# Mutating a nanobody against isopentenyl-diphosphate Delta-isomerase

The target was an actinomycete isopentenyl-diphosphate Delta-isomerase, an enzyme that interconverts the five-carbon building blocks of isoprenoids.

Target sequence: MVELLGEDGQVIGNQPKATVHTTDTPLHRAFSVHLVAPDGRVMLTRRALGKVTWPGDWTNACCGHPAPGESDVEAIHRRTATELNIPADAVGAPRAAIPGFRYRAVDASGIVENEVCPVYVADLLVGPADLPAPNPEEVMDVAWAEWPHLREALTTVPFAFSPWLVRHVETPVLDELLVR

Starting nanobody: QVQLQESGGGLVQAGGSLRLSCAASGSISGILEMGWYRQAPGKEREFVAGISGNGITFYADSVKGRFTISRDNAKNTVYLQMNSLKPEDTAVYYCAVERSEFDSPDPGPGDDTEYWGQGTQVTVSS

Computed backbone of the complex, before any changes:
Amino acid sequence: MVELLGEDGQVIGNQPKATVHTTDTPLHRAFSVHLVAPDGRVMLTRRALGKVTWPGDWTNACCGHPAPGESDVEAIHRRTATELNIPADAVGAPRAAIPGFRYRAVDASGIVENEVCPVYVADLLVGPADLPAPNPEEVMDVAWAEWPHLREALTTVPFAFSPWLVRHVETPVLDELLVR
Amino acid sequence: QVQLQESGGGLVQAGGSLRLSCAASGSISGILEMGWYRQAPGKEREFVAGISGNGITFYADSVKGRFTISRDNAKNTVYLQMNSLKPEDTAVYYCAVERSEFDSPDPGPGDDTEYWGQGTQVTVSS
């Protein structure tokens, strides 16, 4: 189930996840999170080839849809556990970097994402070498980058990344949180 | 297709305990997470607790410290141990399973990666 949103960002209903994503997707609630290792590098994930939308694309650490009544922090912990196999106690308190982030994007299949998708930053409390492998059905690869290098890549070669990750750097807010 | 069989609901006084069970059967490969949701009268269904395929647990803030989720992988069954129950825990509790999109035999509009049980009533009297 996902929460449907009105033009003012208020919850106006719920819809099954299986039916919400079409060629005419209604505005709905989501989140994105960037995860930062203790050494300051930012996590990138490659979407598994079995994903219906943007299969194989490089993107931020995790995105997801909060369930009805679920806070963004609860959803972040649930999805980082499910997709990345990272337990909640290894993830520091998420901080909202772009709380009003909204985007619409069309996948090559014609399926649309249309979301109010607050962007969070959270510190990992363990380093990359101590993390388990992600769930291969959701994530096919992981990489780590220094933020200034990733930011430059997002600007210069945006076609190599998911459209929402490219849009995260349209403002400088993440620079203040991710330069370590 | 995944079939979910819930059990363990009932009436209990405040401060008491109940243990819910949910057995999954059918096409159970590719399960990403299993969990519990609840719906009180006149309210939206809300998340309670979950466990990933790799055994990582996560909880709603309202139940943390009181509820414990666990899984028996051999039986594909999840349990919710509910302690220190309160009247506000009164709801229909639903088991839910998320499967990978990769394992869906017919992905597209109307094809579910989420499966729900029929629900079991939990009533906590004050």
């Amino acid at each position: 189930m996902v929460e449907l949103l009105g033009e003012d960002g208020q919850v106006i209903g719920n819809q099954p996840k299986a039916t919400v994503h079409t060629t005419d997707t209604p505005l709905h609630r989501a989140f994105s999170v960037h995860l930062v290792a203790p050494d300051g590098r930012v996590m990138l994930t490659r979407r598994a080839l079995g994903k219906v939308t943007w299969p194989g694309d490089w993107t931020n650490a995790c995105c997801g849809h909060p369930a009805p009544g679920e806070s963004d922090v609860e959803a972040i912990h649930r999805r980082t556990a499910t997709e990345l196999n990272i337990p909640a106690d290894a993830v520091g308190a998420p901080r909202a970097a772009i709380p009003g982030f909204r985007y619409r994007a069309v996948d090559a299949s014609g399926i649309v994402e249309n979301e109010v998708c607050p962007v969070y930053v959270a510190d990992l409390l363990v380093g990359p070498a101590d993390l388990p492998a992600p769930n291969p059905e959701e994530v096919m690869d992981v990489a780590w980058a220094e933020w200034p290098h990733l930011r430059e890549a997002l600007t210069t070669v945006p076609f190599a990344f998911s459209p929402w990750l490219v849009r995260h750097v349209e403002t400088p807010v993440l620079d203040e949180l991710l330069v370590r | 297709q995944v079939q979910l069989q819930e059990s363990g609901g009932g009436l209990v006084q405040a401060g008491g305990s109940l243990r819910l069970s949910c057995a999954a059967s059918g096409s159970i490969s590719g399960i990403l997470e299993m969990g519990w949701y609840r719906q009180a009268p006149g309210k939206e269904r809300e998340f309670v607790a979950g466990i990933s395929g790799n055994g990582i647990t996560f909880y709603a803030d309202s139940v943390k410290g009181r509820f414990t989720i666990s899984r028996d992988n051999a039986k594909n069954t999840v349990y919710l141990q509910m302690n220190s129950l309160k009247p506000e825990d009164t709801a229909v509790y639903y088991c839910a399973v998320e499967r990978s999109e990769f394992d869906s035999p017919d992905p597209g509009p109307g094809d579910d990666t989420e499966y729900w049980g029929q629900g079991t009533q939990v009533t906590v009297s004050s």

The site combined a helical stretch of the target (R78, R79, A81 and T82) with loops bearing K17, A18, G50 to V52, N85, P87, E137 and E138. Residues are numbered sequentially along each chain, without an antibody numbering scheme. All structures and binding outcomes were computed, not measured. Every mutation was in the nanobody, and each variant was compared with its parent, the best design up to that point.

## S52N and S100A

In CDR2, S52 grazed target A81 and T82, while S100 in CDR3 hydrogen-bonded to target E137. The predicted affinity of the double mutant trailed the parent's by a wide margin. No reliable complex emerged, so neither crowding by asparagine nor loss of the serine hydroxyl could be singled out.

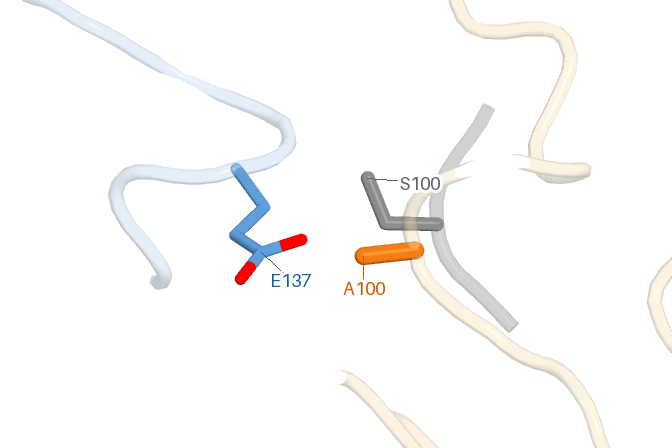
S100A near target E137, with the variant overlaid on the parent's pose; in close-ups, old side chains are gray, new ones orange and target residues blue. The close-ups each come from a single predicted structure, whose polar contacts are dashed; a bond that most other predictions lack is treated as absent in the text.

## T57I, F58S and E101L

T57 in CDR2 had no steady contact, but its neighbor F58 lay against target R78 and A81. E101 in CDR3 formed a salt bridge with target K51 and a hydrogen bond to the V52 backbone. Together, the mutations were a major setback for predicted binding. The variant could not be placed with confidence, perhaps because it had lost both an aromatic surface and a charge pair.

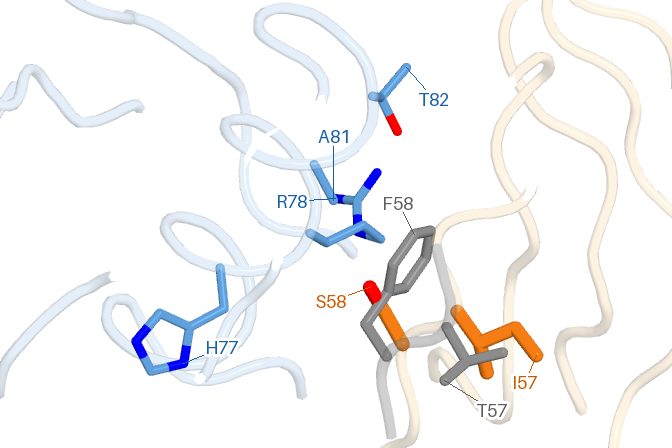
F58S and T57I with target H77, R78, A81 and T82.

## G30E, E101D and F102I

G30 in CDR1 made no lasting contact, whereas E101 and F102 met the target's G50 to V52 loop. This combination hurt predicted binding badly and left the pose uncertain. Aspartate kept the charge of E101 with less reach, but any of the three mutations could have been responsible.

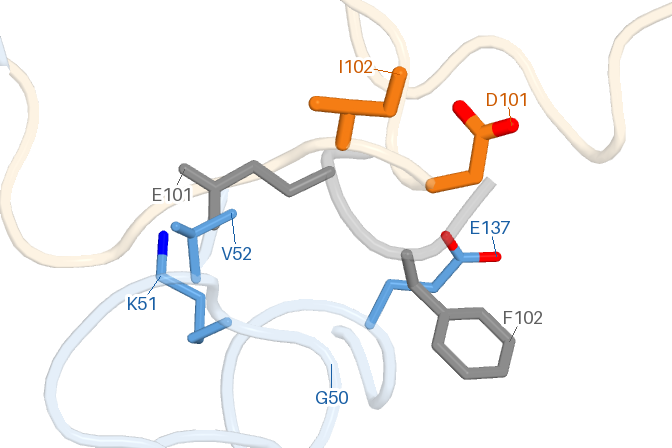
E101D and F102I overlaid on the parent's pose, with target G50, K51, V52 and E137.

## F58V, F102L and D112N

F58 covered target R78 and A81, F102 rested on target G50, and D112 in CDR3 touched target A18. Predicted binding was essentially unchanged, and the parent was retained. V58 met target H77 and R78, and L102 reached both G50 and E137. N112 only brushed target A18, and binder N54 lost target N85, so gains and losses may have canceled.

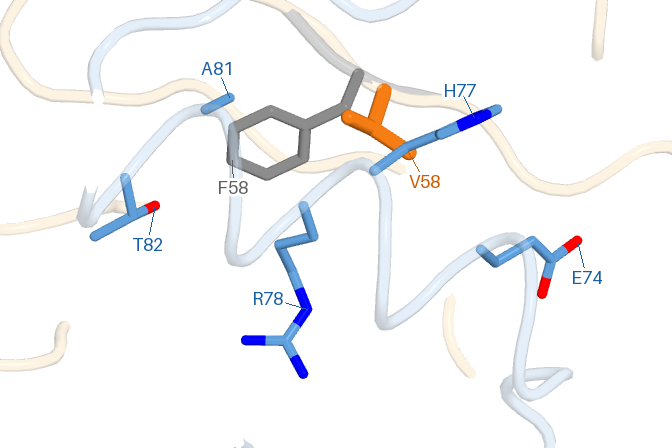
F58V with target E74, H77, R78, A81 and T82.

## S52T and E101L

S52 sat lightly against target A81 and T82, and E101 paired with target K51. The variant's computed affinity fell below the parent's. T52 made fuller contact with A81 and T82, but L101 merely skimmed target G50, and binder N54 again lost target N85. The added methyl group probably could not repay the loss of the glutamate's polar bonds.

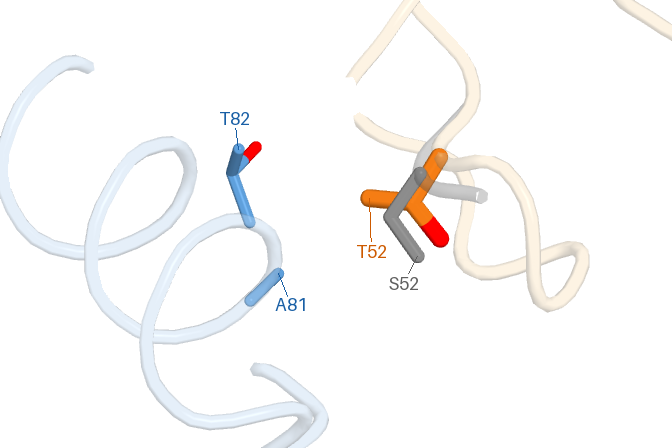
S52T with target A81 and T82.

## N54L, E98W and P109L

N54 in CDR2 touched target N85. In CDR3, E98 formed salt bridges with target K17 and R79, and P109 grazed target A18. These mutations were a severe setback for modelled binding, with no dependable pose. Placing a bulky, uncharged tryptophan between basic residues was a plausible cause, though it was not tested alone.

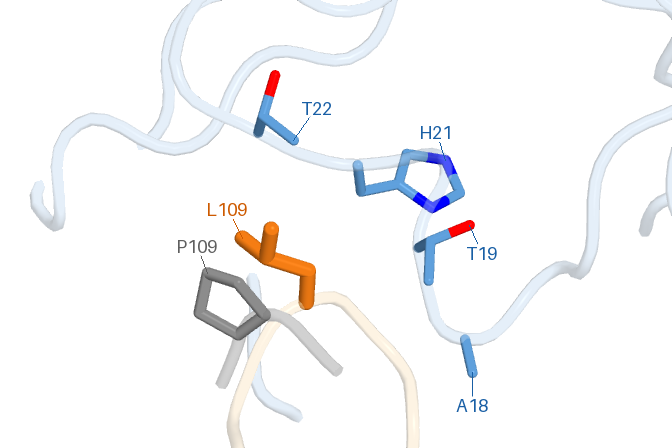
P109L with target A18, T19, H21 and T22.

## L32P, I56S and D103E

L32 in CDR1 leaned on target E137 and E138, and I56 in CDR2 on target A81, N85 and P87. D103 in CDR3 lay near the like-charged target E137. The set greatly weakened predicted binding, and no convincing complex formed. It may have removed too much hydrophobic surface while leaving the repulsion unresolved.

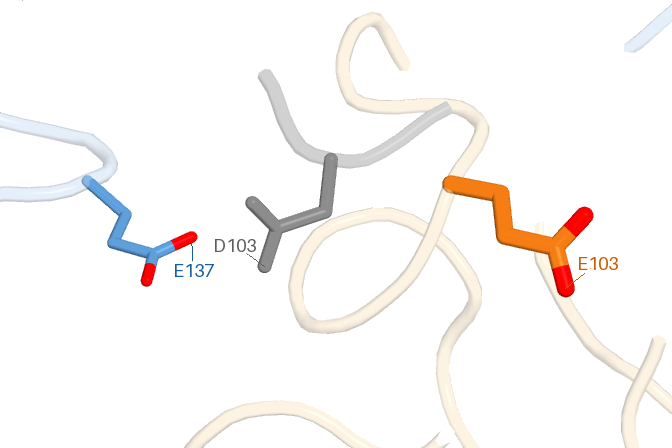
D103E overlaid on the parent's pose, near target E137.

## N54G and D112N

N54 contacted target N85, and D112 contacted target A18. Predicted binding improved, and this variant became the parent. G54 kept only a faint contact with N85, but N112 hydrogen-bonded to target E138, and binder D111 gained contact with target V52. An amide can donate a hydrogen bond to a carboxylate that would repel aspartate. However, D112N had not made this bond alongside F58V and F102L, so the glycine may have helped the binder settle differently.

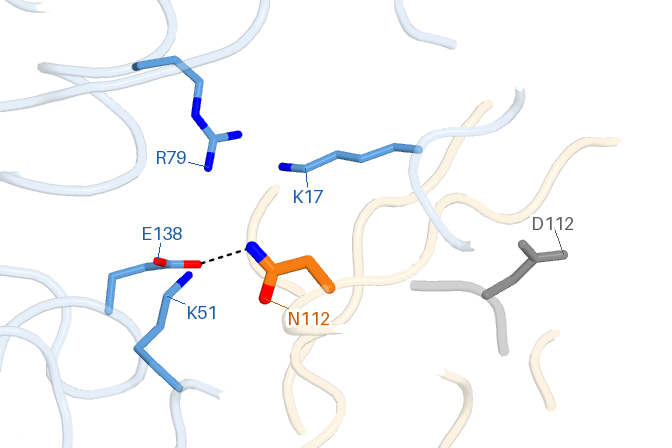
D112N with target K17, K51, R79 and E138, the old binder overlaid on the new pose.

## M34E, S100A and F102R

M34 in CDR1 had no steady contact, S100 hydrogen-bonded to target E137, and F102 lay on target G50. The predicted affinity exceeded the parent's, and all three mutations were carried forward. R102 kept the G50 contact and added a salt bridge and a backbone hydrogen bond to target E137, a likely source of the gain. A100 still touched E137, showing that the hydroxyl was dispensable here. E34 made no steady contact, and binder E33 lost some packing against target T82.

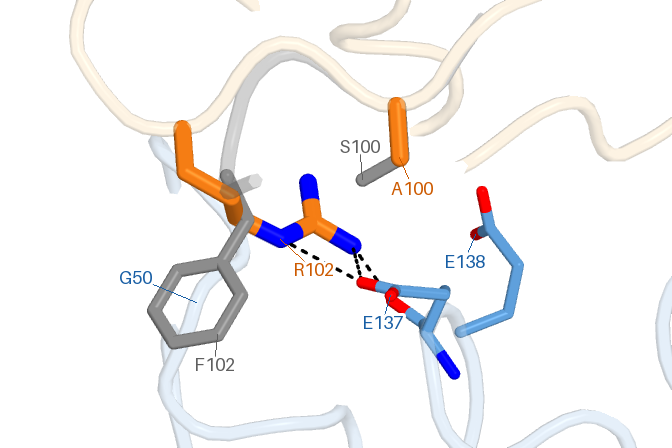
F102R and S100A with target G50, E137 and E138.

## F58V, D103G and T113Y

F58 lay over target R78 and A81, while D103 and T113 in CDR3 had no stable partners in this parent. The mutations were a large setback for predicted binding. V58 again exchanged A81 for H77, and neither G103 nor Y113 engaged the target. Binder S52 and D111 lost packing against target T82 and K51, respectively. Since an earlier F58V variant had held level, altered CDR3 shape may have contributed.

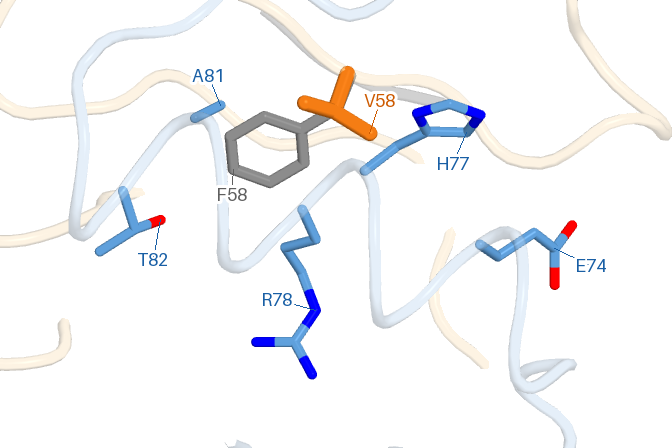
F58V with target E74, H77, R78, A81 and T82.

## F58S, A100G and P107I

F58 met the target helix, while in CDR3 A100 touched target E137 and P107 grazed target V52. This combination sharply reduced computed binding. S58 retained only R78, G100 almost lost E137, and I107 brushed target A18. Binder D111 traded its salt bridge with target K51 for contacts with K17 and H21, and binder E33 lost its hydrogen bond to target T82. Trimming two contacting side chains probably loosened the fit.

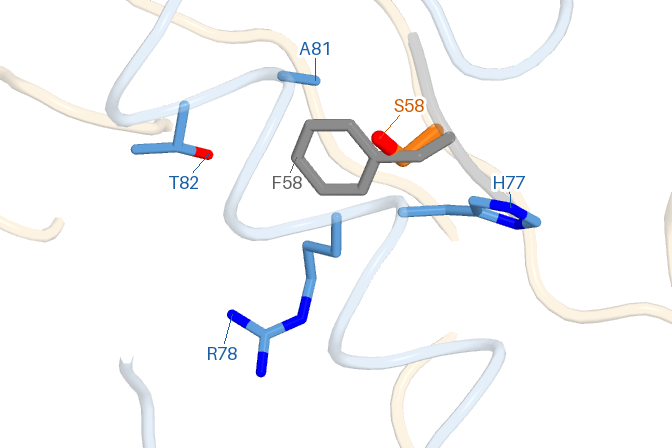
F58S with target H77, R78, A81 and T82.

## R102F, P107L and N112D

R102 and N112 bonded to target E137 and E138, respectively, and P107 lightly touched target V52. Predicted binding was heavily impaired. F102 contacted target G50 and E137 without polar bonds, D112 put a negative charge beside E138, and L107 had no steady partner. The result supported the idea that this acidic loop favored hydrogen-bond donors, although the two reversions were not separated from P107L.

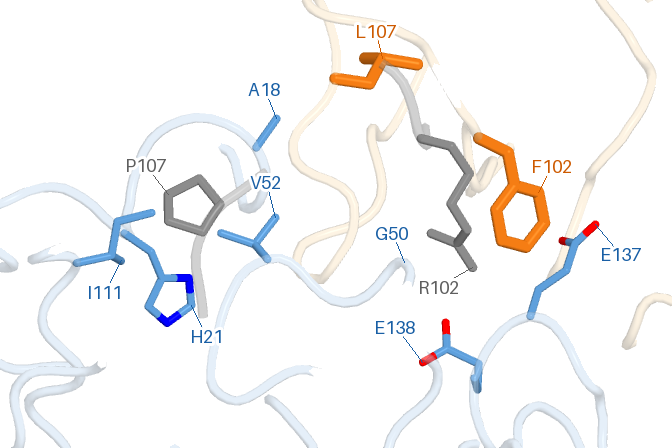
R102F and P107L with target A18, H21, G50, V52, I111, E137 and E138.

## P105I, D111W and E114A

Within CDR3, P105 had no steady contact, D111 bonded to target K51 and the V52 backbone, and E114 hydrogen-bonded to the backbone of target M1. The expected affinity lagged far behind the parent's, and the pose was unresolved. Removing both carboxylates may have detached this part of the loop.

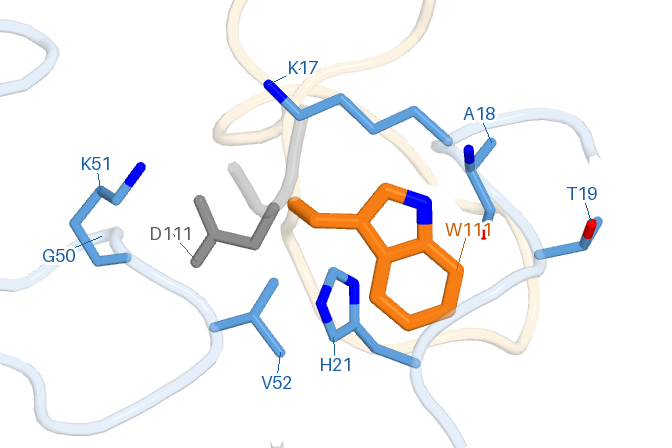
D111W with target K17, A18, T19, H21, G50, K51 and V52.

## S52A, G53S and P107E

S52 rested against target T82, its neighbor G53 had no steady contact, and P107 skimmed target V52. The mutations improved predicted binding and defined the next parent. A52 preserved the T82 contact, while S53 added a hydrogen bond to target N135. That bond may have helped offset the loss of binder D111's salt bridge with target K51. E107 made no lasting contact.

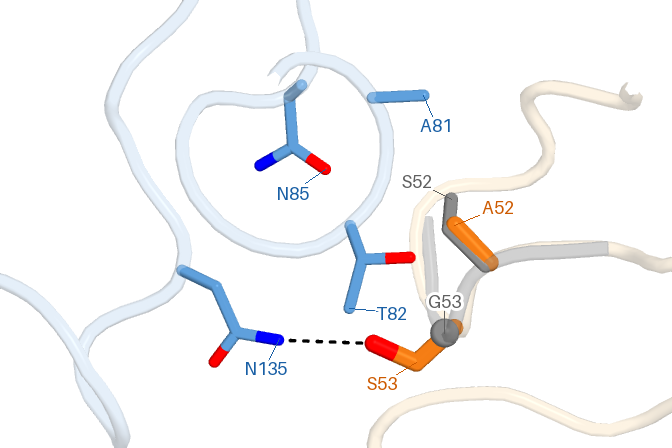
S52A and G53S with target A81, T82, N85 and N135.

## F58V, D103Y and G108P

F58 contacted target R78 and A81, whereas D103 and G108 in CDR3 had no steady partners. The set neither helped nor hurt predicted binding appreciably and was not adopted. V58 kept only R78, Y103 gained contact with target E137, and P108 stayed unengaged. The tyrosine may have compensated for lost helix coverage.

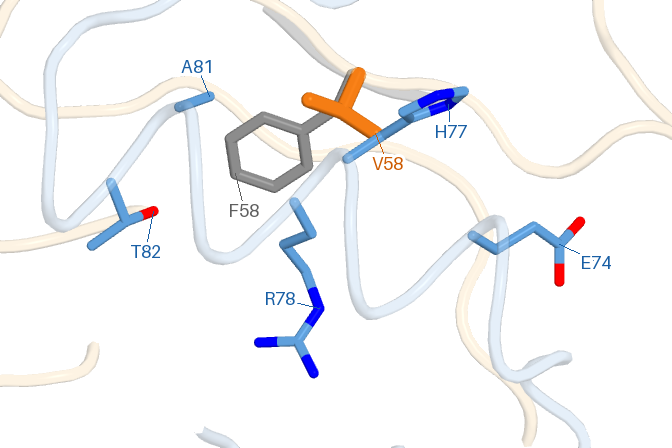
F58V with target E74, H77, R78, A81 and T82.

## S53Y, F58L and Y59H

In CDR2, S53 hydrogen-bonded to target N135, F58 covered target R78 and A81, and Y59 grazed target E74. Modelled binding was impaired. Y53 only brushed N135, L58 met H77 and R78, and H59 had no steady contact. Binder A52 gained target A81, but this apparently did not make up for losing the serine's bond and the aromatic ring at 58.

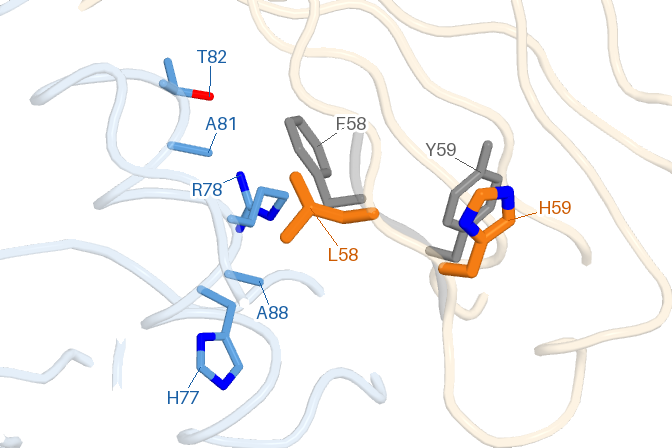
F58L and Y59H with target H77, R78, A81, T82 and A88.

## F58W, P105G and G108P

F58 lay across target R78 and A81, while P105 and G108 made no steady contacts. The predicted affinity surpassed the parent's, and the mutations were kept. W58 held both helix contacts, plausibly with a broader surface. G105 and P108 remained unengaged but may have reshaped CDR3, since R102, D111 and T113 gained contacts with target K51, H21 and A18, respectively. Binder E44, F47 and D61 lost framework contacts with target N14, R78 and E74. No single mutation could be credited.

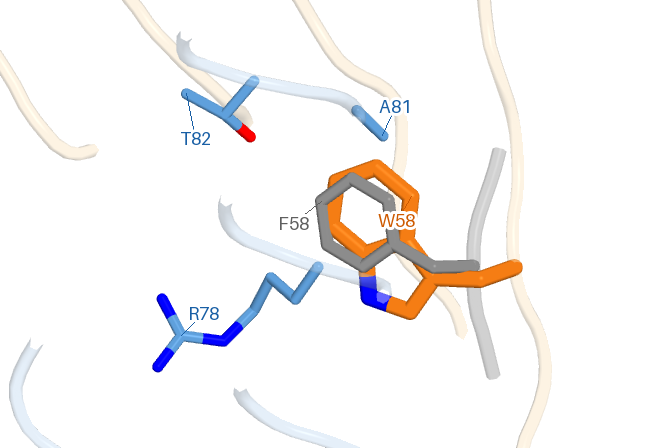
F58W with target R78, A81 and T82.

## What the target favors

The F58W, P105G and G108P variant was the best overall, with a confidently modelled interface and far better predicted binding than the starting design. It also inherited M34E, S52A, G53S, N54G, S100A, F102R, P107E and N112 from the D112N mutation.

Final nanobody: QVQLQESGGGLVQAGGSLRLSCAASGSISGILEEGWYRQAPGKEREFVAGIASGGITWYADSVKGRFTISRDNAKNTVYLQMNSLKPEDTAVYYCAVERAERDSGDEPPGDNTEYWGQGTQVTVSS

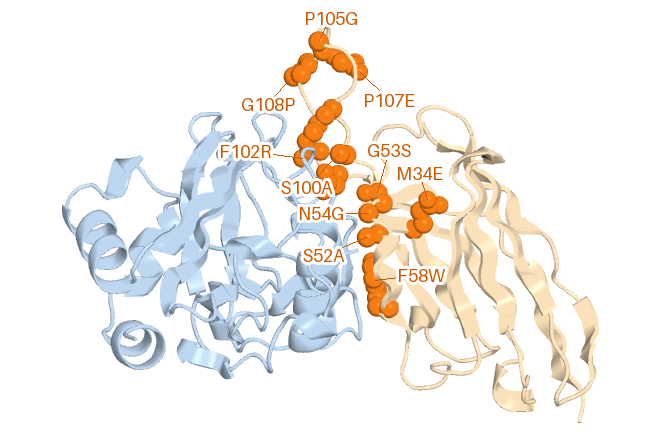
The final complex, with the target pale blue, the binder pale orange and side chains that differ from the start as orange spheres.

Along the target helix and adjoining loop, the predictions favored acidic binder residues, E33 against R78 and R79 and E98 against R79, together with hydrophobic cover. Binder W58 spanned target R78 and A81, and I56 met A81 and N85 to P87. Variants with valine at 58 at best held level, and those with serine or leucine lost ground. Small residues appeared to suit binder positions 52 to 54, with S53 bonding to target N135.

At target E137 and E138, the predictions favored nonpolar contact from binder L32 and A100 and hydrogen-bond donors at 102 and 112. In the final model, R102 bonded to the backbones of target G50 and E137, and N112 to E138. Binder D111 paired with target K17 and H21, and E114 with the M1 backbone.

Because mutations always came in groups, these preferences remained inferences. The predictions argued against a negative charge at binder position 112, bulk at 52 or 53, trimming the hydrophobic contacts, and replacing bonded carboxylates with nonpolar side chains.